Designing an antibody against the molybdopterin synthase sulfur carrier subunit

How can an antibody grip a surface that mixes positively charged arginines, nonpolar side chains and a flexible glycine tail? That is the problem posed by this site on the molybdopterin synthase sulfur carrier subunit. Every structure and binding outcome here is computed, not measured.

Target: MTTVRYFAAAEEAAGVASETRSETTLDALRDALVADHAGLGAILPRCAVLVDGARHDDDLPLTGSETIDILPPFAGG

Starting antibody Fv: VH: EVQLVESGGGLVQPGGSLRLSCATSGYKTDAYAVHWVRQAPGKGLEWVASILSPVDYTNYNQRFKGRFTISLDKSKRTAYLQMNSLRAEDTAVYYCASQDDWVLAYWGQGTLVTVSS VL: DIQMTQSPSSLSASVGDRVTITCRASQSVYHGGYNDLHWYQQKPGKAPKVLISYASGLQSGVPSRFSGSGSGTDFTLTISSLQPEDFATYYCQHHHDFISTFGQGTKVEIK

Here is the predicted structure of the unmutated complex.
């Protein structure tokens, strides 16, 4: 099970701080997150997506041991 | 408002080390990013590194491979740039900056590092 | 790594002139529906200041004589009527997911 963690505006949009996922590719995971969390569709394209601390814009196979961080643009002051 | 103040610049010999500090204040949440950007005399801006809170995630300009380390003391909201194996070409004003959206909206005044014999 | 190349490196112009500065990325900066390309102004002895976000988005408090355009790899900053306070160096920046690259800068001098 892959762990997904949401931060800041992404946490607010998802309604949870974290969840576990079983999708086997990053693109399938992105699609499932948007499908399962109505608020994420608007913001996910602007988020950095980190897989075990490394940034990925593209697709990636997932083994189920990864941690995915969803990092939206941060508001300043 | 977000404010950043750099310190720790000075004169250092080639091969030496120096640690810069970036004291920050005014963030509304614990989610923020701090960047280091440098500018050699008469030259352009060069991005150095970034670090995030609350996720301890760091990014580096490949030009500085292994010589520079960014860190963050979250309790003090202070970022650091540890610079090792300094060279004359590292002489620059070092700015810290912080994001609003994906832009570097807040900047410090900079601190001068001079690497010279 | 994406390289950002600005043109010209410097220019001299008179008050009231229209000034254009170009920025070319080595590969597309269009990501997730946005051009991750920003413009900064830096006056001598000062830290940079954001002028334009996402290629064309004018920042609050920036005079309307500044505008940005372009998409993908080619971008332009325009000052429609140059003012004395616009003497500065201008930088384009690609910023994607906490990683940044600046162009080399364009110095604008008043004749």
């Amino acid at each position: 099970m892959t762990t997904v963690r949401y931060f800041a505006a992404a946490e607010e949009a998802a309604g949870v701080a974290s969840e576990t996922r079983s999708e086997t590719t990053l693109d399938a995971l992105r699609d499932a997150l948007v499908a399962d969390h109505a608020g994420l569709g608007a913001i996910l394209p602007r988020c950095a997506v980190l897989v075990d601390g490394a940034r990925h814009d593209d697709d990636l196979p997932l083994t189920g041991s990864e941690t995915i961080d969803i990092l939206p643009p941060f508001a300043g002051g | 408002e977000v404010q950043l103040v750099e310190s720790g610049g000075g004169l250092v010999q080639p091969g030496g080390s120096l640690r810069l500090s970036c004291a920050t204040s005014g963030y509304k949440t614990d989610a923020y990013a701090v960047h280091w950007v440098r500018q050699a005399p008469g030259k352009g801006l060069e991005w150095v590194a970034s670090i995030l809170s609350p996720v301890d995630y760091t990014n580096y300009n490949q030009r500085f491979k292994g010589r520079f380390t960014i860190s963050l003391d979250k309790s003090k909201r202070t970022a650091y740039l540890q610079m090792n194996s300094l060279r004359a070409e590292d002489t620059a004003v070092y700015y810290c900056a912080s994001q609003d959206d994906w832009v570097l909206a807040y900047w410090g005044q900079g601190t001068l590092v001079t690497v010279s014999s | 790594d994406i390289q950002m190349t600005q043109s010209p490196s410097s220019l001299s112009a008179s008050v009231g002139d229209r000034v254009t500065i170009t920025c070319r990325a080595s590969q597309s900066v269009y990501h997730g529906g946005y051009n991750d390309l920003h413009w900064y102004q830096q006056k001598p002895g000062k830290a940079p200041k954001v002028l334009i976000s996402y290629a064309s988005g004018l920042q609050s408090g920036v005079p309307s004589r500044f505008s940005g355009s372009g998409s993908g790899t080619d971008f332009t900053l325009t000052i429609s009527s140059l003012q004395p306070e616009d003497f500065a160096t201008y930088y384009c920046q690609h910023h994607h997911d906490f990683i940044s690259t600046f162009g080399q800068g364009t110095k604008v001098e008043i004749k």

Numbering is sequential along each chain. Antibody residues are marked heavy-chain or light-chain; unmarked residues belong to the target. Each mutant is made from, and compared with, the best design so far, called the parent.

Q: How is heavy-chain Ala31→Asn + light-chain His31→Asp + light-chain Asp97→Leu predicted to fare against the parent?

A: About equally, so the parent stays. The asparagine adds Ala8 to its Phe74 contact, and the new aspartate pairs with Arg46. The leucine reaches Cys47 and removes a charge clash with Asp57, but gives up a salt bridge to Arg55. Gains and losses may cancel.

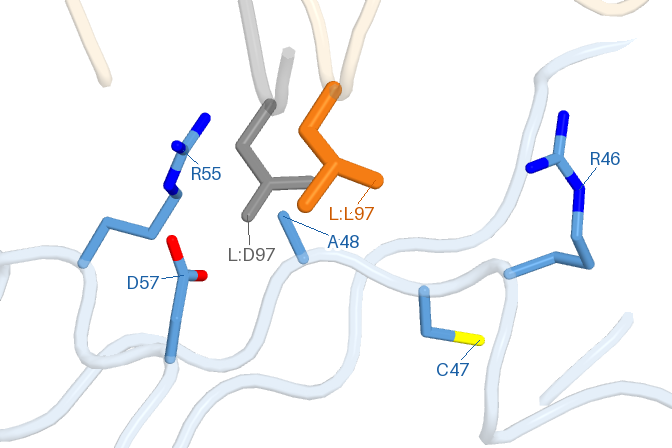
Light-chain Asp97→Leu near Arg46, Cys47, Ala48, Arg55 and Asp57, with the old side chain gray, the new one orange and target residues blue. Dashes in these pictures mark polar contacts in a single prediction; the text goes by what most predictions agree on, which may be fewer bonds.

Q: Would one expect heavy-chain Val55→His + heavy-chain Tyr57→His + light-chain Tyr34→Glu to bind less well?

A: Yes, much weaker binding is expected. The valine and heavy-chain tyrosine rested on Phe7 and Leu50, whereas the more polar histidines only graze the target. The glutamate lies against Arg46 without forming a salt bridge.

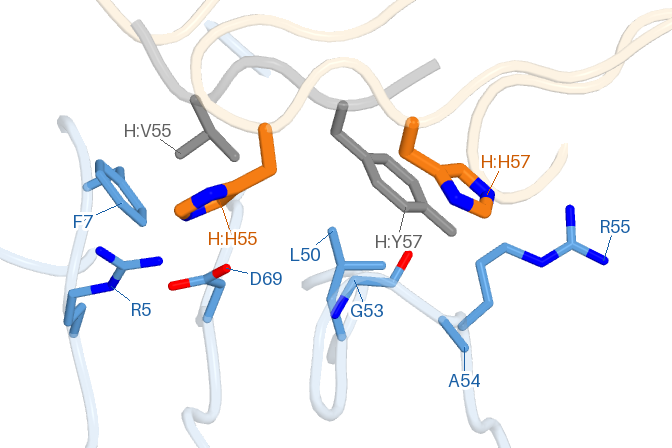
Heavy-chain Tyr57→His and Val55→His near Phe7, Leu50 and Gly53.

Q: Briefly, what do heavy-chain Lys28→Arg + heavy-chain Ala33→Met + light-chain Tyr34→Gln do to predicted binding?

A: They impair it greatly. Arginine loses the lysine's hydrogen bond to the Gly77 backbone, and glutamine loses the tyrosine's contact with Arg46. Methionine fails to keep the alanine's contact with Phe74, perhaps because it is too large.

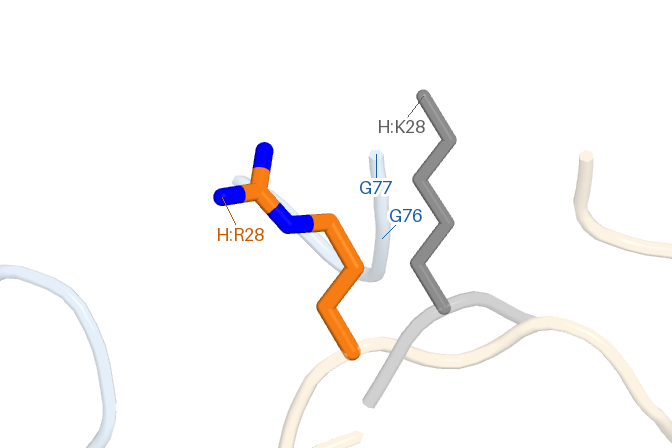
Heavy-chain Lys28→Arg beside Gly76 and Gly77.

Q: Does heavy-chain Ala33→Lys + light-chain Gly32→Ala + light-chain Tyr34→Ile disrupt the modelled association?

A: Yes, severely. No reliable pose emerges, so new contacts cannot be read. A long, charged lysine plausibly suits the space beside Phe74 poorly, and the aromatic ring against Arg46 is gone again.

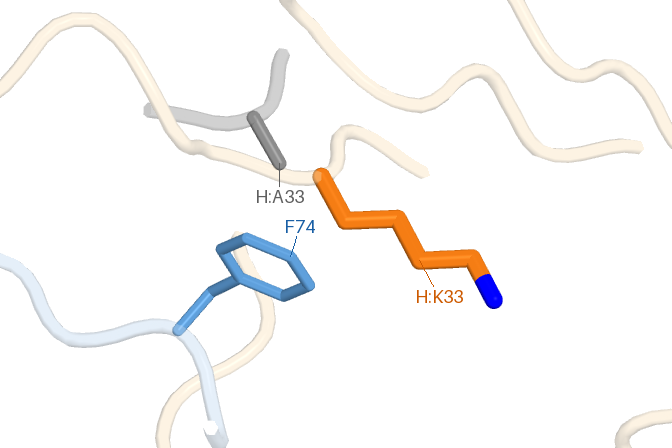
Heavy-chain Ala33→Lys beside Phe74.

Q: How does heavy-chain Gly26→Ala + heavy-chain Leu52→Gly + heavy-chain Tyr57→Leu fare in the prediction?

A: It fares worse. The new leucine still covers Leu50 and reaches Arg55, but the new glycine has no side chain to lay against Phe74. Light-chain Asp97 also loses its salt bridge to Arg55.

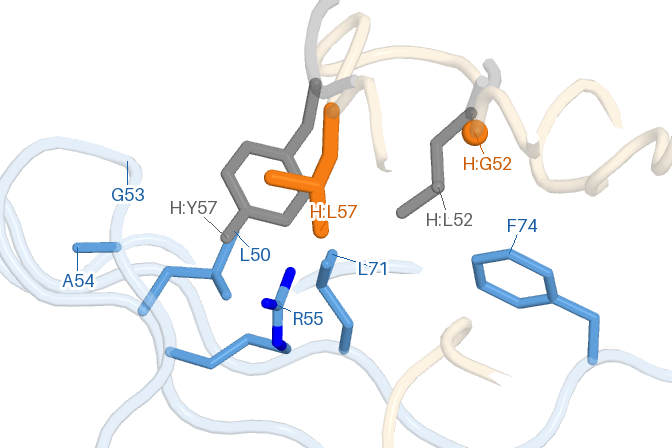
Heavy-chain Tyr57→Leu and Leu52→Gly near Leu50, Arg55 and Phe74.

Q: Is weaker binding predicted for heavy-chain Lys28→Thr + heavy-chain Ala31→Thr + light-chain Asp97→Leu?

A: Yes, far weaker binding is predicted. Heavy-chain Thr31 adds Ala8 and the leucine adds Cys47, but the lysine's hydrogen bond to Gly77 disappears. So do the salt bridges from light-chain Asp97 to Arg55 and heavy-chain Asp101 to Arg46, which may outweigh the added packing.

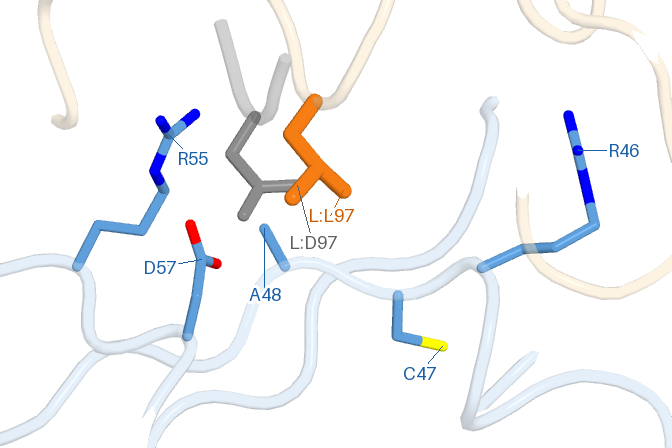
Light-chain Asp97→Leu near Cys47, Ala48 and Arg55.

Q: In short, what is the computed effect of heavy-chain Tyr32→Met + heavy-chain Gln99→Leu + heavy-chain Trp102→Glu?

A: Binding is predicted to fall sharply. Glutamate keeps the tryptophan's Pro73 contact and pairs with Arg46, but heavy-chain Asp101 loses that partner and heavy-chain Asp100 releases Gly76. Another acid in this already acidic loop may unsettle it. The other substituted positions remain peripheral.

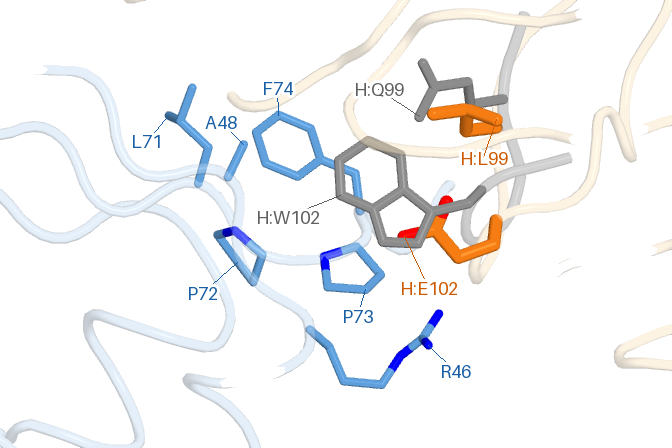
Heavy-chain Trp102→Glu and Gln99→Leu near Arg46, Pro73 and Phe74.

Q: Is heavy-chain Ala31→Asn + heavy-chain Trp102→Met + light-chain Asp97→Leu + light-chain Ser100→Ala predicted to disrupt association?

A: No, it is predicted to promote association, and this mutant becomes the parent. Methionine keeps Pro73 covered while giving up the tryptophan's hydrogen bond to the Arg46 backbone, and light-chain Asp36 now pairs with Arg46. The asparagine and leucine again add Ala8 and Cys47; the alanine makes no lasting contact. A slimmer, flexible side chain may suit Pro73, but no substitution is tested alone.

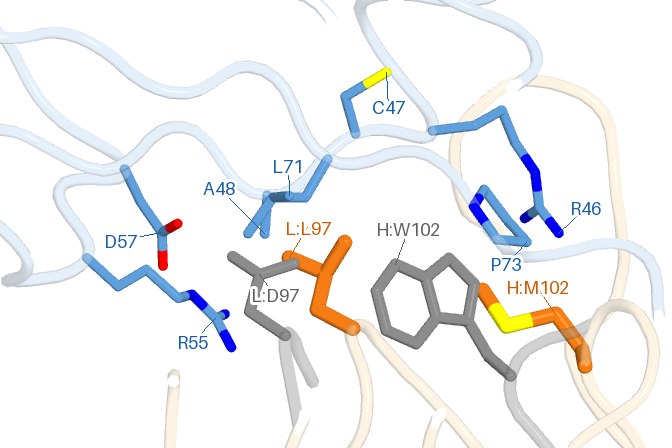
Light-chain Asp97→Leu and heavy-chain Trp102→Met near Arg46, Cys47 and Pro73.

Q: How does predicted binding for heavy-chain Thr29→Ser + heavy-chain Leu52→Val + heavy-chain Asp56→Gly compare with the parent?

A: It is better, and these substitutions are carried forward. Valine touches Phe74 as leucine did, and the other positions make no lasting contact before or after. The contacts do not explain the gain.

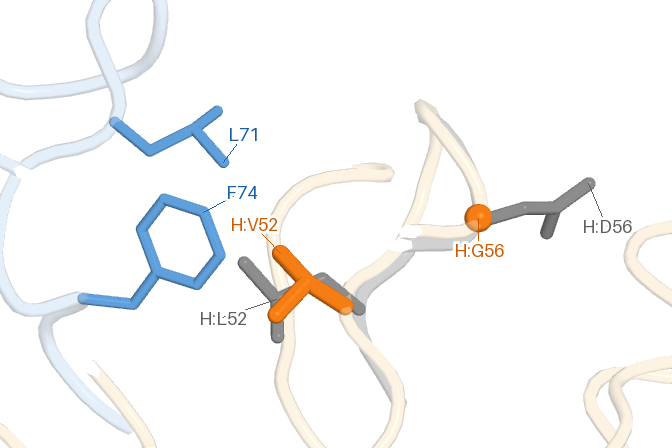
Heavy-chain Leu52→Val and Asp56→Gly with Leu71 and Phe74.

Q: Should heavy-chain Lys28→Thr + heavy-chain Asn31→Asp + light-chain Gly32→Ala be expected to weaken binding?

A: Yes, weaker binding is expected. The aspartate gains a hydrogen bond to the Ala8 backbone, and the alanine settles against Pro45 and Arg46. However, threonine loses the lysine's bond to Gly77, and placing a charge beside nonpolar Phe74 may be costly.

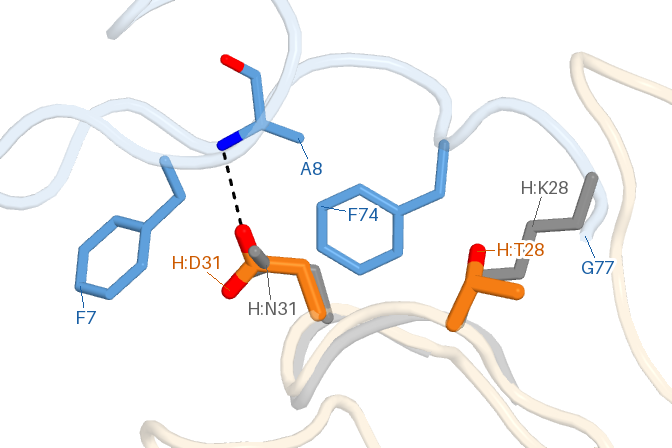
Heavy-chain Asn31→Asp and Lys28→Thr near Ala8, Phe74 and Gly77.

Q: Briefly, how do heavy-chain Asn31→Ile + heavy-chain Asp100→Glu + heavy-chain Tyr106→Asn + light-chain His31→Tyr affect modelled binding?

A: They impair it. None of the new side chains holds a steady contact. The asparagine's packing on Ala8 and Phe74 is lost, as are the backbone hydrogen bonds from heavy-chain Asp100 to Gly76 and heavy-chain Asp101 to Phe74. Holding the tail may require aspartate's shorter reach.

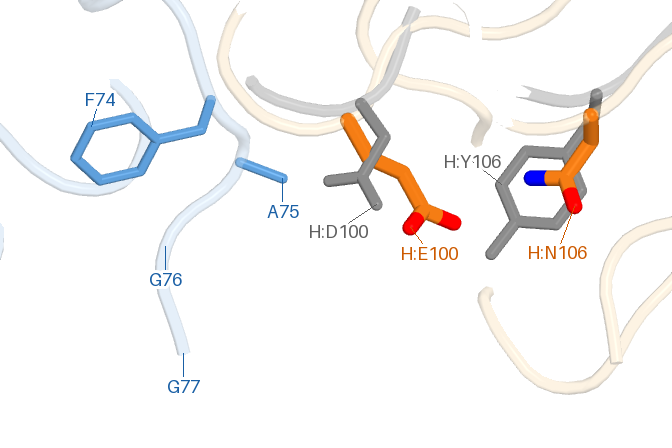
Heavy-chain Asp100→Glu and Tyr106→Asn beside the tail from Phe74 to Gly77.

Q: Does light-chain His31→Asp + light-chain Gly32→Asn + light-chain Ile99→Val disrupt the predicted association?

A: No, the prediction improves, giving a new parent. Where histidine and glycine only brushed the target, aspartate forms a salt bridge with Arg46 and asparagine packs against Pro45 and Arg46. Valine loses a marginal Arg55 contact. Enclosing Arg46 probably helps, although the same aspartate appeared earlier in a tie.

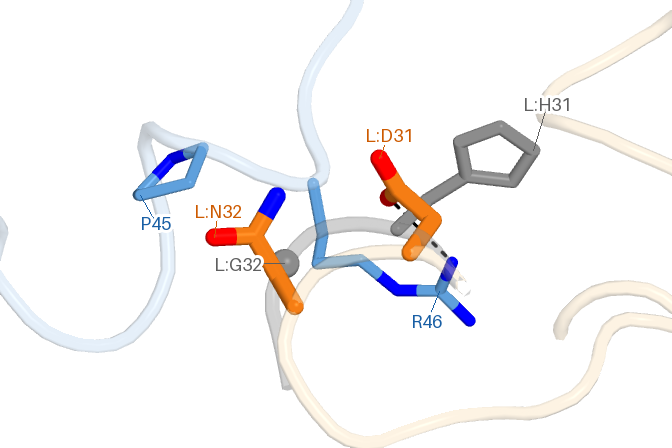
Light-chain Gly32→Asn and His31→Asp beside Pro45 and Arg46.

Q: How is heavy-chain Val52→Glu + heavy-chain Asp101→Pro + light-chain Phe98→Asn predicted to fare?

A: Far worse, with no dependable pose. All three original residues contact Phe74, and the phenylalanine also covers Ala48, Leu71 and Pro73. Polar replacements probably suit this greasy patch badly, and proline lacks a backbone NH for hydrogen bonding.

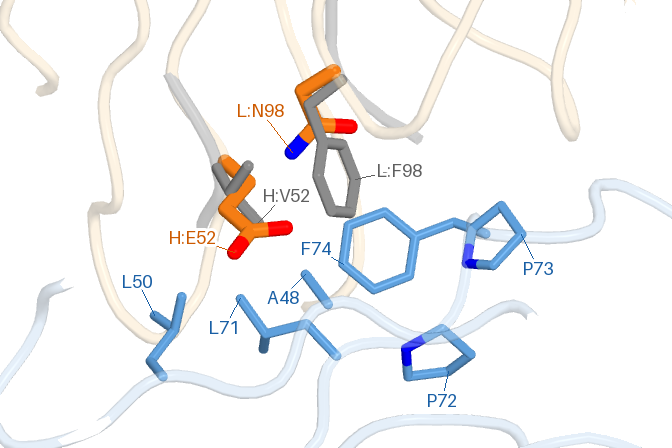
Light-chain Phe98→Asn and heavy-chain Val52→Glu, laid onto the parent's pose, near Ala48, Leu71, Pro73 and Phe74.

Q: Is weaker binding expected from heavy-chain Tyr32→Phe + heavy-chain Tyr57→His + light-chain Asp31→Arg?

A: Yes, much weaker binding is expected. Histidine retains Leu50 but loses the tyrosine's reach to Arg55 and Leu71. Reversing the light-chain charge removes a salt bridge to Arg46 and may repel it. The phenylalanine merely brushes Phe74, like its predecessor.

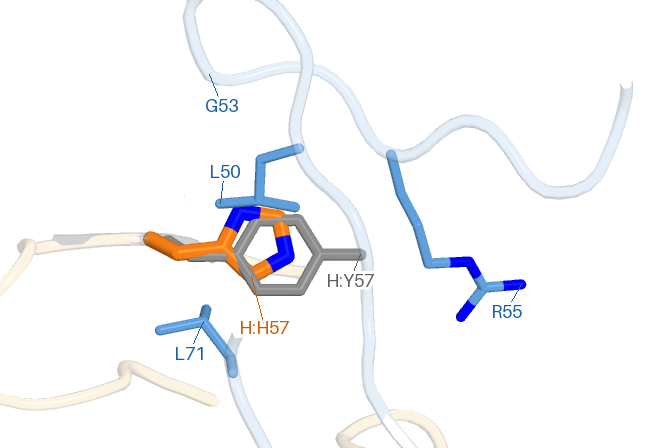
Heavy-chain Tyr57→His near Leu50, Arg55 and Leu71.

Q: In brief, what is predicted for heavy-chain Tyr32→Phe + heavy-chain Met102→Tyr + light-chain Asp36→Gln + light-chain Leu97→Trp?

A: Binding is predicted to suffer. Tryptophan extends the leucine's contacts to Arg46, Arg55 and Asp57, and tyrosine bonds to the Arg46 backbone. Yet light-chain positions 31 and 36 both lose their salt bridges to Arg46. Added bulk and a regained bridge from heavy-chain Asp101 apparently cannot compensate.

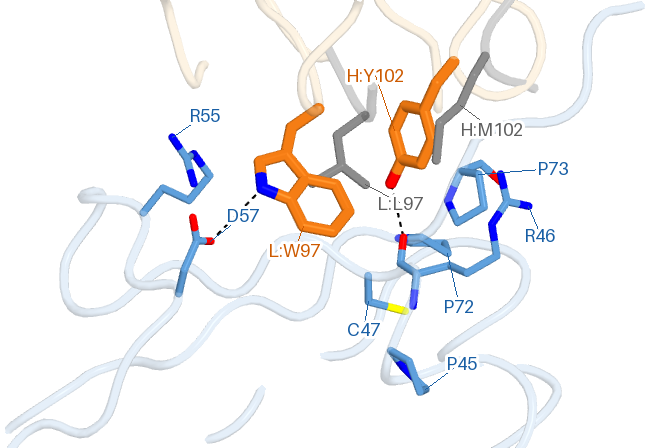
Light-chain Leu97→Trp and heavy-chain Met102→Tyr near Arg46, Arg55, Asp57 and Pro73.

Q: Does heavy-chain Lys28→Thr + heavy-chain Val34→Ile + heavy-chain Ala105→Leu + light-chain His95→Gln disrupt the computed association?

A: No, it is about unchanged, and the parent stays. None of these positions holds the target steadily in the parent, not even the lysine, which may explain why threonine is tolerated here.

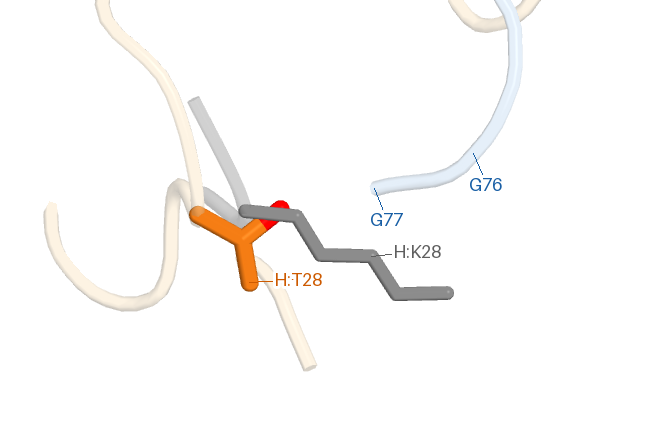
Heavy-chain Lys28→Thr near Gly76 and Gly77.

Q: How does light-chain Asp31→Gln + light-chain Asp36→Phe + light-chain Phe98→Leu fare in the model?

A: It fares far worse, and no trustworthy pose is found. The substitutions remove both acids that paired with Arg46 and shrink the side chain covering the Leu71 and Phe74 patch. Either loss could be responsible.

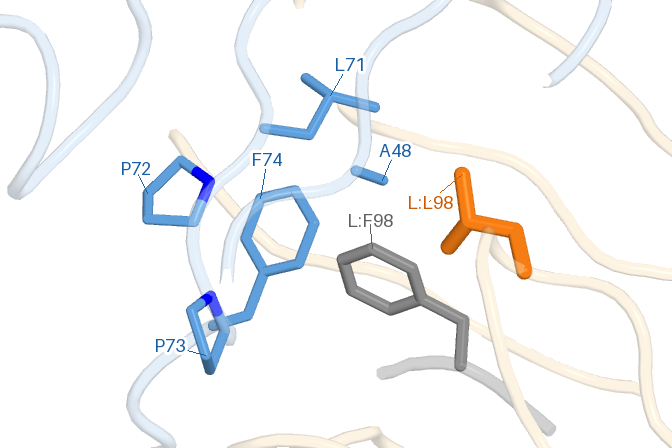
Light-chain Phe98→Leu near Ala48, Leu71, Pro73 and Phe74.

Q: Is heavy-chain Tyr57→Phe + heavy-chain Gln99→Arg + light-chain Asp36→Glu + light-chain Phe98→Leu expected to bind less well?

A: Yes, far less well, and the predicted pose is too uncertain to read. Three substitutions look conservative, but they alter residues that held Leu50, Arg46 and the nonpolar patch. The arginine also introduces charge near Pro73 and Phe74. The cause cannot be separated.

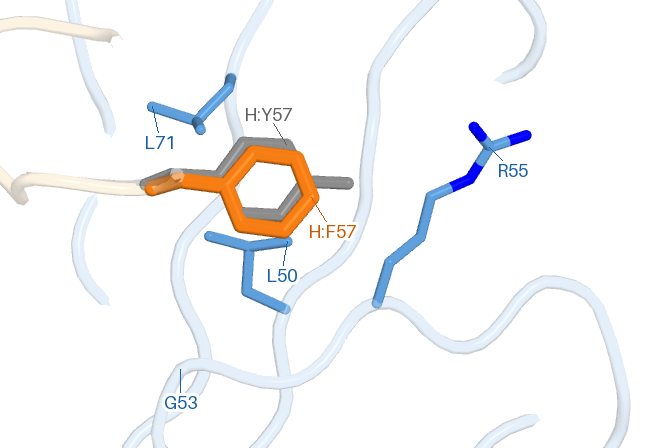
Heavy-chain Tyr57→Phe near Leu50, Arg55 and Leu71.

The best design is therefore the parent established by light-chain His31→Asp + Gly32→Asn + Ile99→Val. It also carries heavy-chain Thr29→Ser + Ala31→Asn + Leu52→Val + Asp56→Gly + Trp102→Met and light-chain Asp97→Leu + Ser100→Ala. It is predicted to bind far better than the starting antibody, with a confidently modelled interface.

Final design: VH: EVQLVESGGGLVQPGGSLRLSCATSGYKSDNYAVHWVRQAPGKGLEWVASIVSPVGYTNYNQRFKGRFTISLDKSKRTAYLQMNSLRAEDTAVYYCASQDDMVLAYWGQGTLVTVSS VL: DIQMTQSPSSLSASVGDRVTITCRASQSVYDNGYNDLHWYQQKPGKAPKVLISYASGLQSGVPSRFSGSGSGTDFTLTISSLQPEDFATYYCQHHHLFVATFGQGTKVEIK

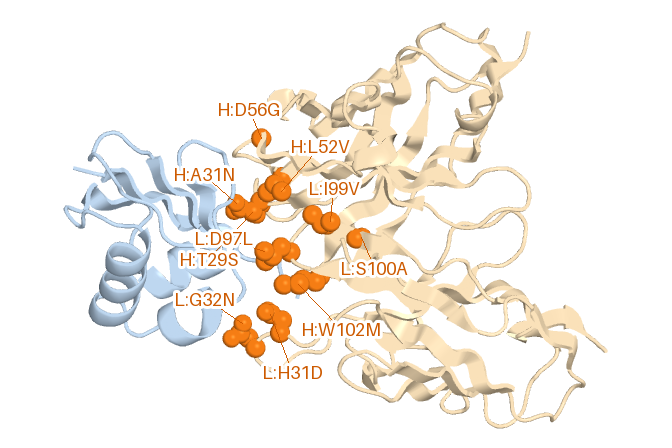
The final complex, with the target pale blue, the antibody pale orange and side chains that differ from the start as orange spheres.

What does this target want? Because substitutions came in groups, the lessons are inferences. Around Arg46, the predictions favor acids at light-chain 31 and 36, supported by packing from light-chain Asn32 and Tyr34. On the nonpolar surface, they favor aromatic rings at light-chain 98, over Ala48, Leu71, Pro73 and Phe74, and at heavy-chain 57, where tyrosine spans Leu50, Arg55 and Leu71. Compact heavy-chain Asn31, Ala33 and Val52 surround Phe74, while medium-sized nonpolar heavy-chain Met102 and light-chain Leu97 cover Pro73 and Cys47 respectively. Heavy-chain Asp100 and Asp101 hold the tail by its backbone.

The predictions disfavor bulk at heavy-chain 33, added charge beside Phe74, loss of the acids facing Arg46, and replacement of light-chain Tyr34, light-chain Phe98 or heavy-chain Tyr57.